# Designing a minibinder for an S-adenosyl-L-methionine methyltransferase

The target is an S-adenosyl-L-methionine methyltransferase from Alphaproteobacteria.

Target sequence: MSRLDSVLRRLQAQRDCLNLAIRLVRDLPGPVFELGLGNGRTYDHLRESYPDREIFVFERRVSAHVDCIPDAEHLFEGEIEETLDGALSRFAGTVALAHADLGSGHAVRDACTAAMISTKLT

Starting binder sequence: MKKLTKEELKEIRKLSDKYPLDVEIEINESNKGIIIIMFNVGFAEGYKERKKELDKKIDKLLKEKDKE

Every structure and outcome here comes from computed predictions, with nothing measured.

## E11I, L15N and E45D

Problem. In the binder's first helix, Glu11 touches target Leu20 and forms a salt bridge with Arg23, while Leu15 lies against target Asp16, Cys17 and Leu20. Glu45, in its second helix, meets target Ala107. How do E11I, L15N and E45D compare with the start?

Solution. The design ranks about the same, so the start remains the parent sequence. Ile11 and Asn15 touch only target Leu20, and Asp45 has no stable partner. In a shifted pose, binder Asn28 and Asn31 gain hydrogen bonds to the target backbone, which may offset the losses.

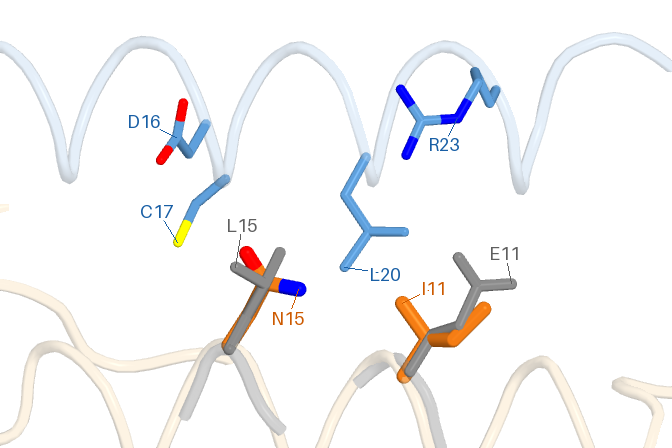
L15N and E11I are shown with target Asp16, Cys17, Leu20 and Arg23, with old side chains gray, new ones orange and target residues blue. The close-ups each come from a single predicted structure, whose polar contacts are dashed; the text counts only contacts that most of the models share.

## I35F, E45M and R50I

Problem. Ile35, on the binder's second strand, contacts target Val95. In its second helix, Glu45 meets target Ala107 and Arg50 grazes target Ala114. What follows from I35F, E45M and R50I?

Solution. Predicted binding is essentially unchanged, and the parent sequence stays. Phe35 reaches target Ala96 and Thr122, Met45 meets target Ala111, and Ile50 makes no lasting contact. The new packing may be balanced by lost contacts with target Leu28 and His99.

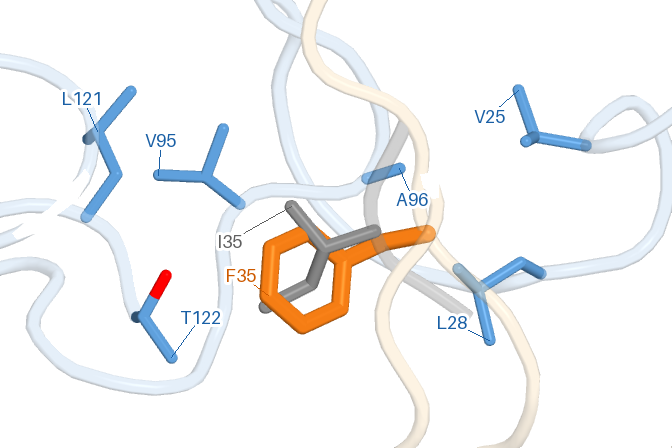
I35F is shown with target Val95, Ala96, Leu121 and Thr122.

## V41D

Problem. Val41, in the loop after the binder's second strand, only brushes target Arg10. How does V41D fare?

Solution. V41D is predicted to strengthen binding and enters the parent sequence. Asp41 merely grazes target Ser6, but the binder shifts, bringing its Ile25 against target Cys17 and adding hydrogen bonds to the backbone of target Val95 and Leu121. A negative charge plausibly suits the neighborhood of target Arg9 and Arg10, although Asp41 forms no salt bridge in this model.

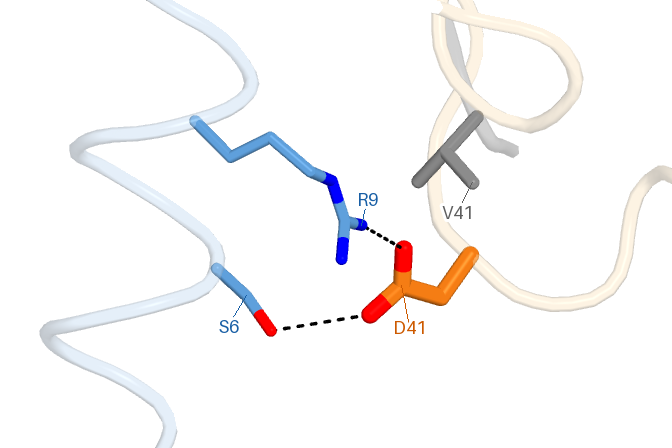
V41D is shown near target Ser6 and Arg9, with the old binder overlaid on the new pose.

## D22E, E24H and Y47F

Problem. Binder loop residue Asp22 forms a salt bridge with target Arg9. Glu24, on the binder's first strand, skims target Ala114 and Ser118, while Tyr47, in its second helix, has no stable target contact. What do D22E, E24H and Y47F do?

Solution. This design outperforms the parent sequence in silico and replaces it. Glu22 keeps the salt bridge and also reaches target Ala13, while His24 and Phe47 make no lasting contact. In the adjusted pose, binder Asn31 shares a backbone hydrogen bond with target Gly93, and binder Asp41 pairs with target Arg10. Glutamate's extra reach may help, but no substitution can be credited alone.

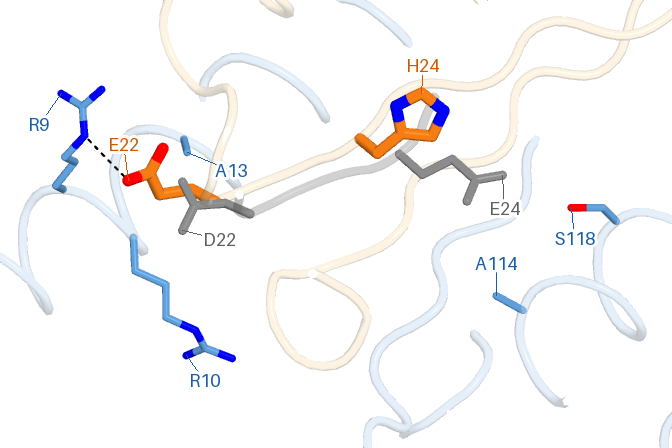
D22E and E24H are shown with target Arg9, Ala13, Ala114 and Ser118.

## E11P, P20K and E45S

Problem. The binder's helical Glu11 contacts target Leu20 and Arg23, its loop residue Pro20 brushes target Arg9, and its Glu45 meets target Ala107. Where do E11P, P20K and E45S rank?

Solution. Together they rank worse and are dropped. Pro11 still touches target Leu20 but cannot form the salt bridge, Lys20 and Ser45 find no stable partners, and the pose shifts. Proline may disturb the helix, and lysine may be repelled by target Arg9.

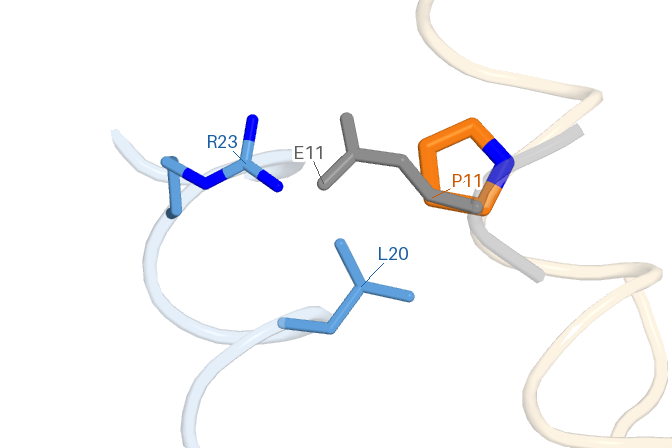
E11P is shown with target Leu20 and Arg23.

## E11Q, I12L and I37P

Problem. In the binder's first helix, Glu11 pairs with target Arg23 and Ile12 touches target Leu24. Ile37, on its second strand, rests on target Ala98 and Leu121. What is expected of E11Q, I12L and I37P?

Solution. The design is far inferior by the score and is discarded. In a changed pose, Gln11 hydrogen-bonds to target Arg23, Leu12 meets target Leu20, and Pro37 meets target His99. Proline is a likely culprit, since it lacks an amide hydrogen and could distort a strand that pairs with the target's backbone, but its effect is not isolated.

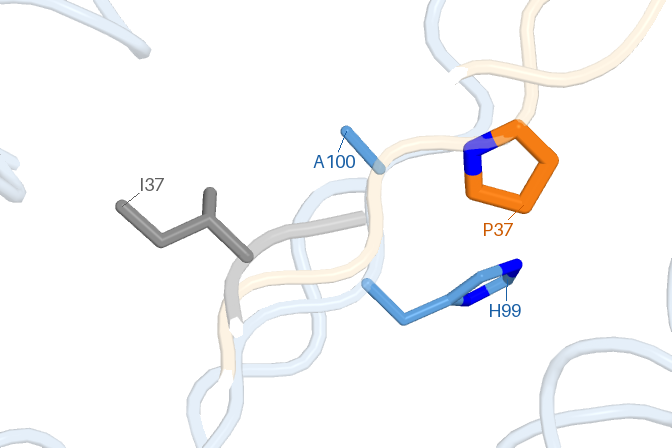
I37P is shown by target His99 and Ala100, with the old binder overlaid on the new pose.

## E45Y

Problem. Glu45, in the binder's second helix, lies against target Ala107. What happens with E45Y alone?

Solution. It underperforms in silico, so glutamate stays. Tyr45 touches the same alanine, and the contacts do not explain the difference.

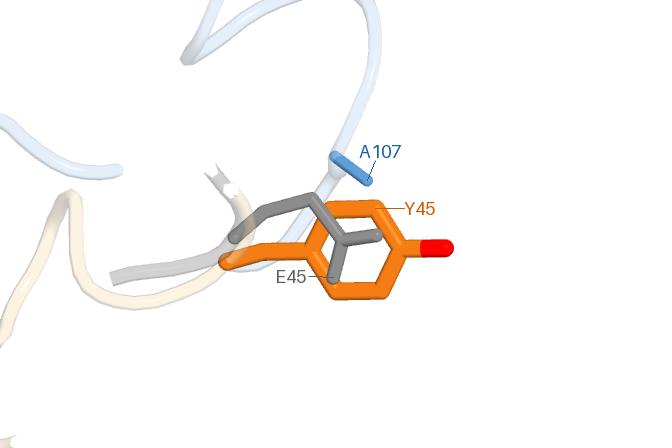
E45Y is shown beside target Ala107.

## I12L, D41I and G42P

Problem. The binder's helical Ile12 touches target Leu24. In the loop after its second strand, Asp41 pairs with target Arg10, and Gly42 skims target Gly103 and Asp110. How do I12L, D41I and G42P compare?

Solution. They are predicted to weaken binding and are not kept. Leu12 adds contact with target Leu20, Pro42 grazes the same residues as glycine, and Ile41 trades the salt bridge for contact with target Asp110. The lost charge pair is one plausible cause.

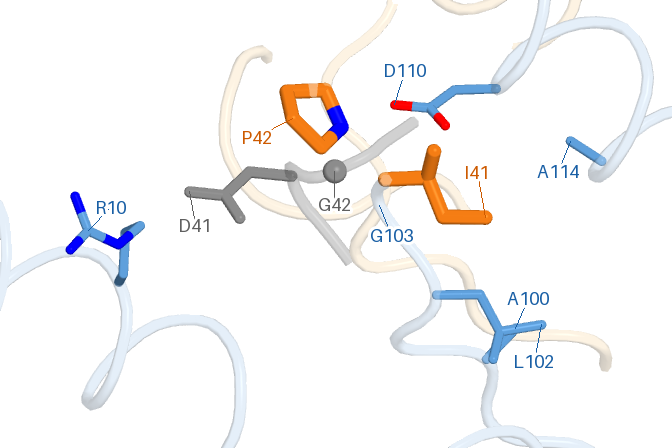
D41I and G42P are shown with target Arg10, Gly103 and Asp110.

## I37T

Problem. Binder Ile37 extends from the second strand toward target Ala98 and Leu121. What does I37T do?

Solution. The design is about level by the score, and the parent sequence stands. Thr37 only brushes target Ala98, Ile117 and Leu121. Like isoleucine, threonine branches at its beta carbon and favors strands, which may matter more here than bulk.

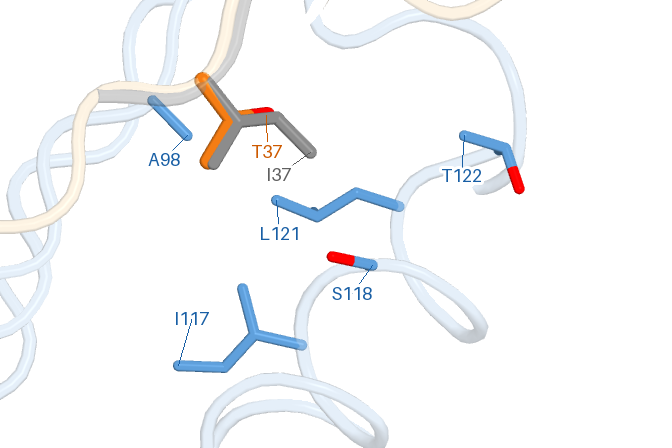
I37T is shown with target Ala98, Ile117 and Leu121.

## I37L

Problem. I37L replaces the same binder residue, lying against target Ala98 and Leu121, with its isomer. How does it rank?

Solution. It ranks worse, and isoleucine is retained. The pose shifts, placing Leu37 against target Ala114 and Ile117. Leucine is similarly hydrophobic but lacks beta branching, so a need for strand-favoring shape would fit the threonine, leucine and proline designs alike.

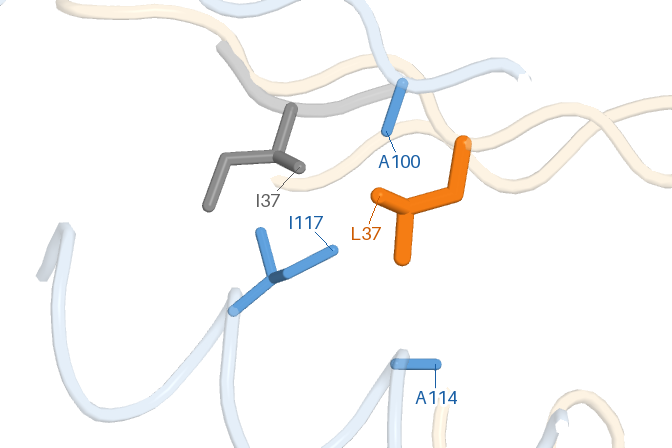
I37L is shown with target Ala100, Ala114 and Ile117, with the old binder overlaid on the new pose.

## E22A

Problem. Binder loop residue Glu22 touches target Ala13 and forms a salt bridge with Arg9. What is the effect of E22A?

Solution. E22A is predicted to weaken binding greatly and is rejected. Ala22 holds neither contact, and the binder shifts. Aspartate and glutamate both pair with target Arg9, suggesting that a carboxylate here anchors the loop.

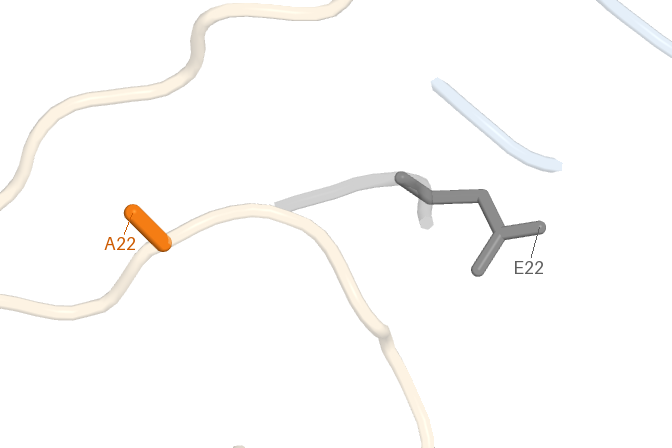
E22A is shown with the old binder overlaid on the new pose and no target residue near enough to draw.

## E11Y, Y19L and M38W

Problem. Binder Glu11 pairs with target Arg23. The binder's loop residue Tyr19 lies along target Arg9, Gln12 and Ala13 and hydrogen-bonds to Asp16. Met38, on its second strand, contacts target Cys17, Leu18 and His99, with backbone hydrogen bonds to Ala98 and Ala100. What follows from E11Y, Y19L and M38W?

Solution. The design underperforms by a wide margin in silico and is set aside. Tyr11 keeps only target Leu20, Leu19 touches target Ala13 and Cys17 without a hydrogen bond, and Trp38 meets target Ala100 without the backbone pairing. The salt bridge to target Arg9 also disappears. Tryptophan may be too bulky for methionine's place, though all three substitutions could contribute.

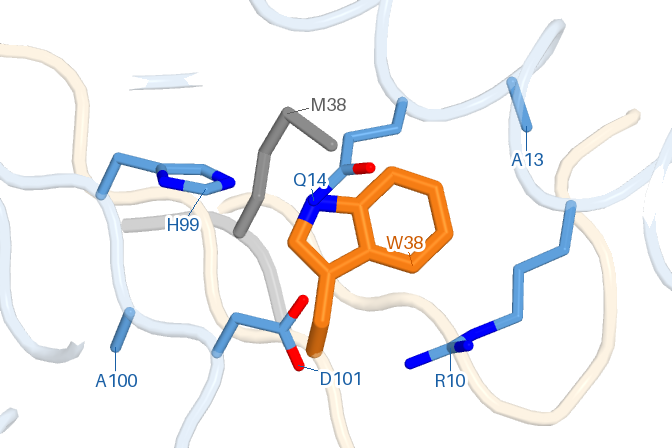
M38W is shown with target Gln14, His99 and Ala100, with the old binder overlaid on the new pose.

## D41V

Problem. Binder loop residue Asp41 now forms a salt bridge with target Arg10. How does D41V, a return to the starting residue, fare?

Solution. It is inferior by the score, so aspartate remains. Val41 has no stable partner, and new packing on target Ala114, Ala115 and Ser118 does not compensate. Together with V41D and the design containing D41I, this suggests a preference for negative charge here.

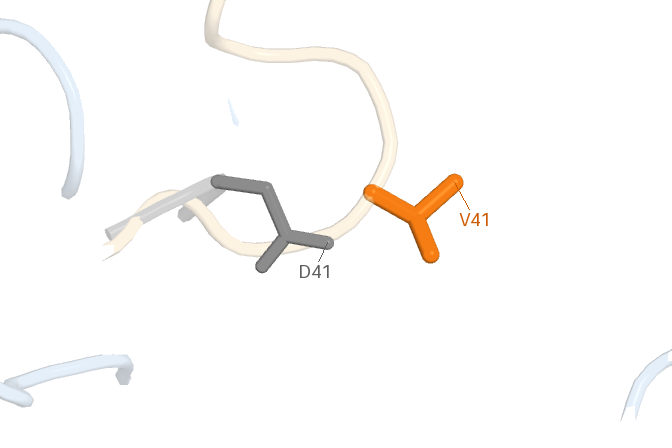
D41V is shown with the old binder overlaid on the new pose and no target residue within drawing range.

## P20T

Problem. Pro20, in the loop after the binder's first helix, lightly touches target Arg9. What does P20T do?

Solution. The design ranks worse and is not adopted. Thr20 makes no lasting contact, a small change that explains little. Proline's rigidity may help position nearby binder residues Tyr19 and Glu22.

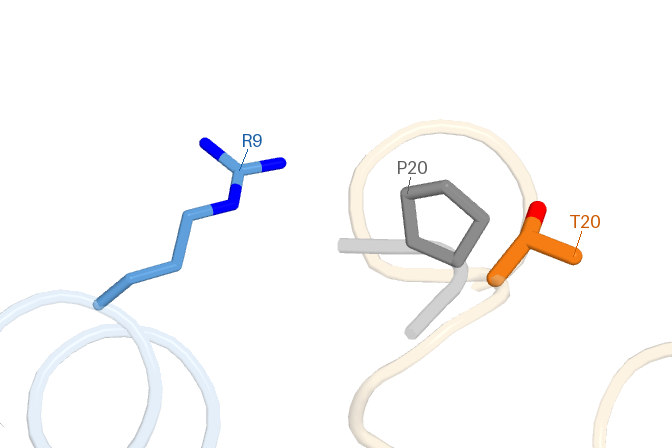
P20T is shown beside target Arg9.

## E26K

Problem. Glu26, on the binder's first strand, hydrogen-bonds to target Ser118. What happens when E26K reverses its charge?

Solution. Predicted binding weakens sharply, and the parent sequence stays. Lys26 touches the serine without a hydrogen bond, and contacts with target Gly93 and Pro29 are lost. The site probably favors a hydrogen-bond acceptor, which lysine's charged side chain cannot supply.

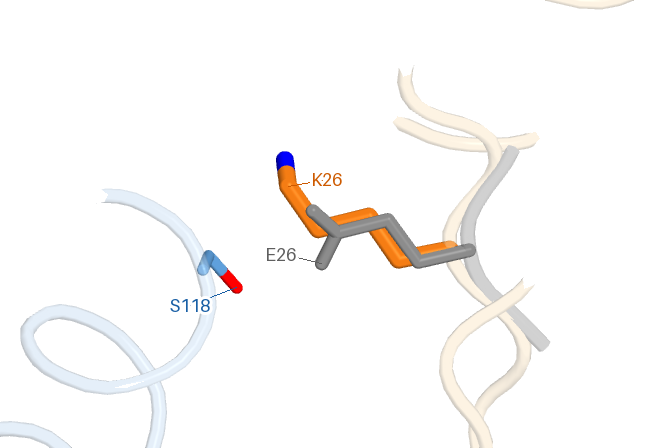
E26K is shown beside target Ser118.

## N40M

Problem. Just past the binder's second strand, Asn40 hydrogen-bonds to target Asp101 and pairs its backbone with Ala100. How does N40M compare?

Solution. N40M underperforms in silico and is dropped. In a shifted pose, Met40 loses both bonds and lies against target Gly103, Asp110, Thr113 and Ala114. This packing seems a poor exchange for polar bonds securing the strand's end.

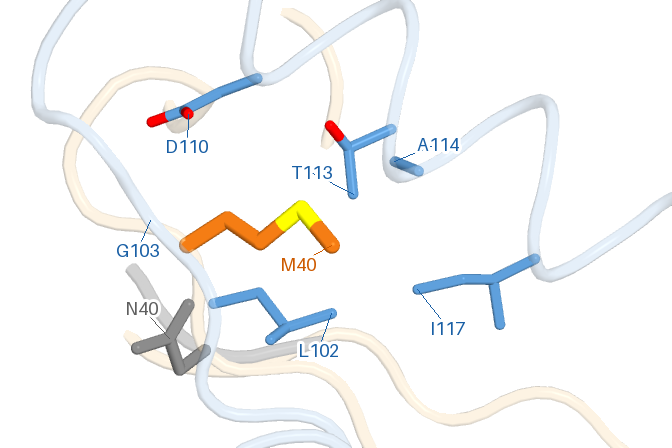
N40M is shown with target Gly103, Asp110, Thr113 and Ala114, with the old binder overlaid on the new pose.

## F39I

Problem. Phe39, on the binder's second strand, sits among target Ala100, Ala114 and Ile117. What is expected of F39I?

Solution. It ranks far worse, so phenylalanine is kept. Ile39 only grazes target Ala114. The small alanines probably leave a hollow between the target's strand and helix that an aromatic ring fills and the shorter isoleucine cannot.

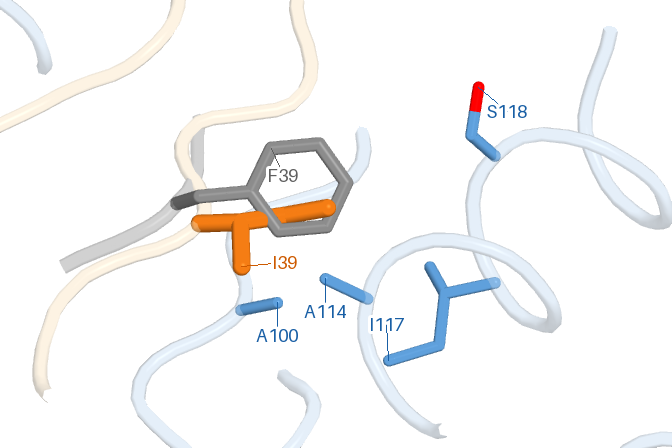
F39I is shown with target Ala100, Ala114 and Ile117.

## N31D, I34Q and M38F

Problem. Binder loop residue Asn31 shares a backbone hydrogen bond with target Gly93. On the binder's second strand, Ile34 touches target Leu28, while Met38 contacts target Cys17, Leu18 and His99 and pairs with the target strand. Where do N31D, I34Q and M38F rank?

Solution. The design is inferior by the score and is not carried forward. Asp31 loses contact, Gln34 bonds to the backbone of target Val95 and Leu121, and Phe38 gives up its backbone pairing and moves to target Ala100, Ala114 and Ile117. That is binder Phe39's site in the parent sequence, suggesting a displaced strand, though no single substitution can be blamed.

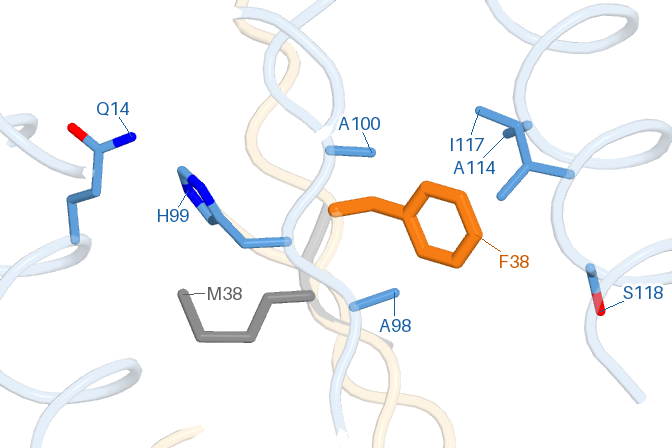
M38F is shown with target His99, Ala100, Ala114 and Ile117.

## The design with D22E, E24H, V41D and Y47F

The best design overall carries these four substitutions. It ranks far better than the start, and its interface is predicted with confidence.

Final sequence: MKKLTKEELKEIRKLSDKYPLEVHIEINESNKGIIIIMFNDGFAEGFKERKKELDKKIDKLLKEKDKE

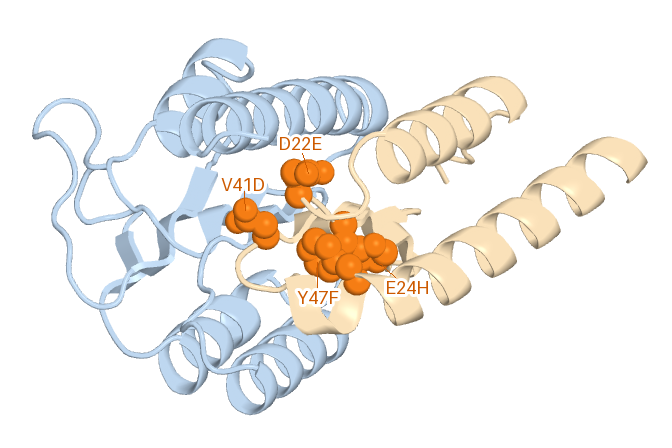
The whole final complex is shown with the target pale blue, the binder pale orange and side chains that differ from the start as orange spheres.

## What this target wants from a binder

The predictions favor a binder strand that pairs with the backbone of target Ala96, Ala98 and Ala100. On one face, binder Ile36 and the flexible Met38 supply hydrophobic contact with the target helix spanning Cys17 to Val25. On the other, binder position 37 prefers beta branching and position 39 an aromatic ring. Polar Asn40 secures the strand's end.

Around this core, the models favor acidic binder residues: Glu22 for target Arg9, Asp41 for target Arg10, and Glu26 for target Ser118. They also prefer binder Pro20 to threonine and Glu45 to tyrosine, for less certain reasons. The salt bridge to target Arg23 appears more dispensable.

The predictions argue against removing the acids at binder positions 22, 26 and 41, shrinking Phe39, or making position 40 hydrophobic. With less certainty, because other substitutions accompany them, they also disfavor proline within the first helix or pairing strand and aromatic residues at position 38.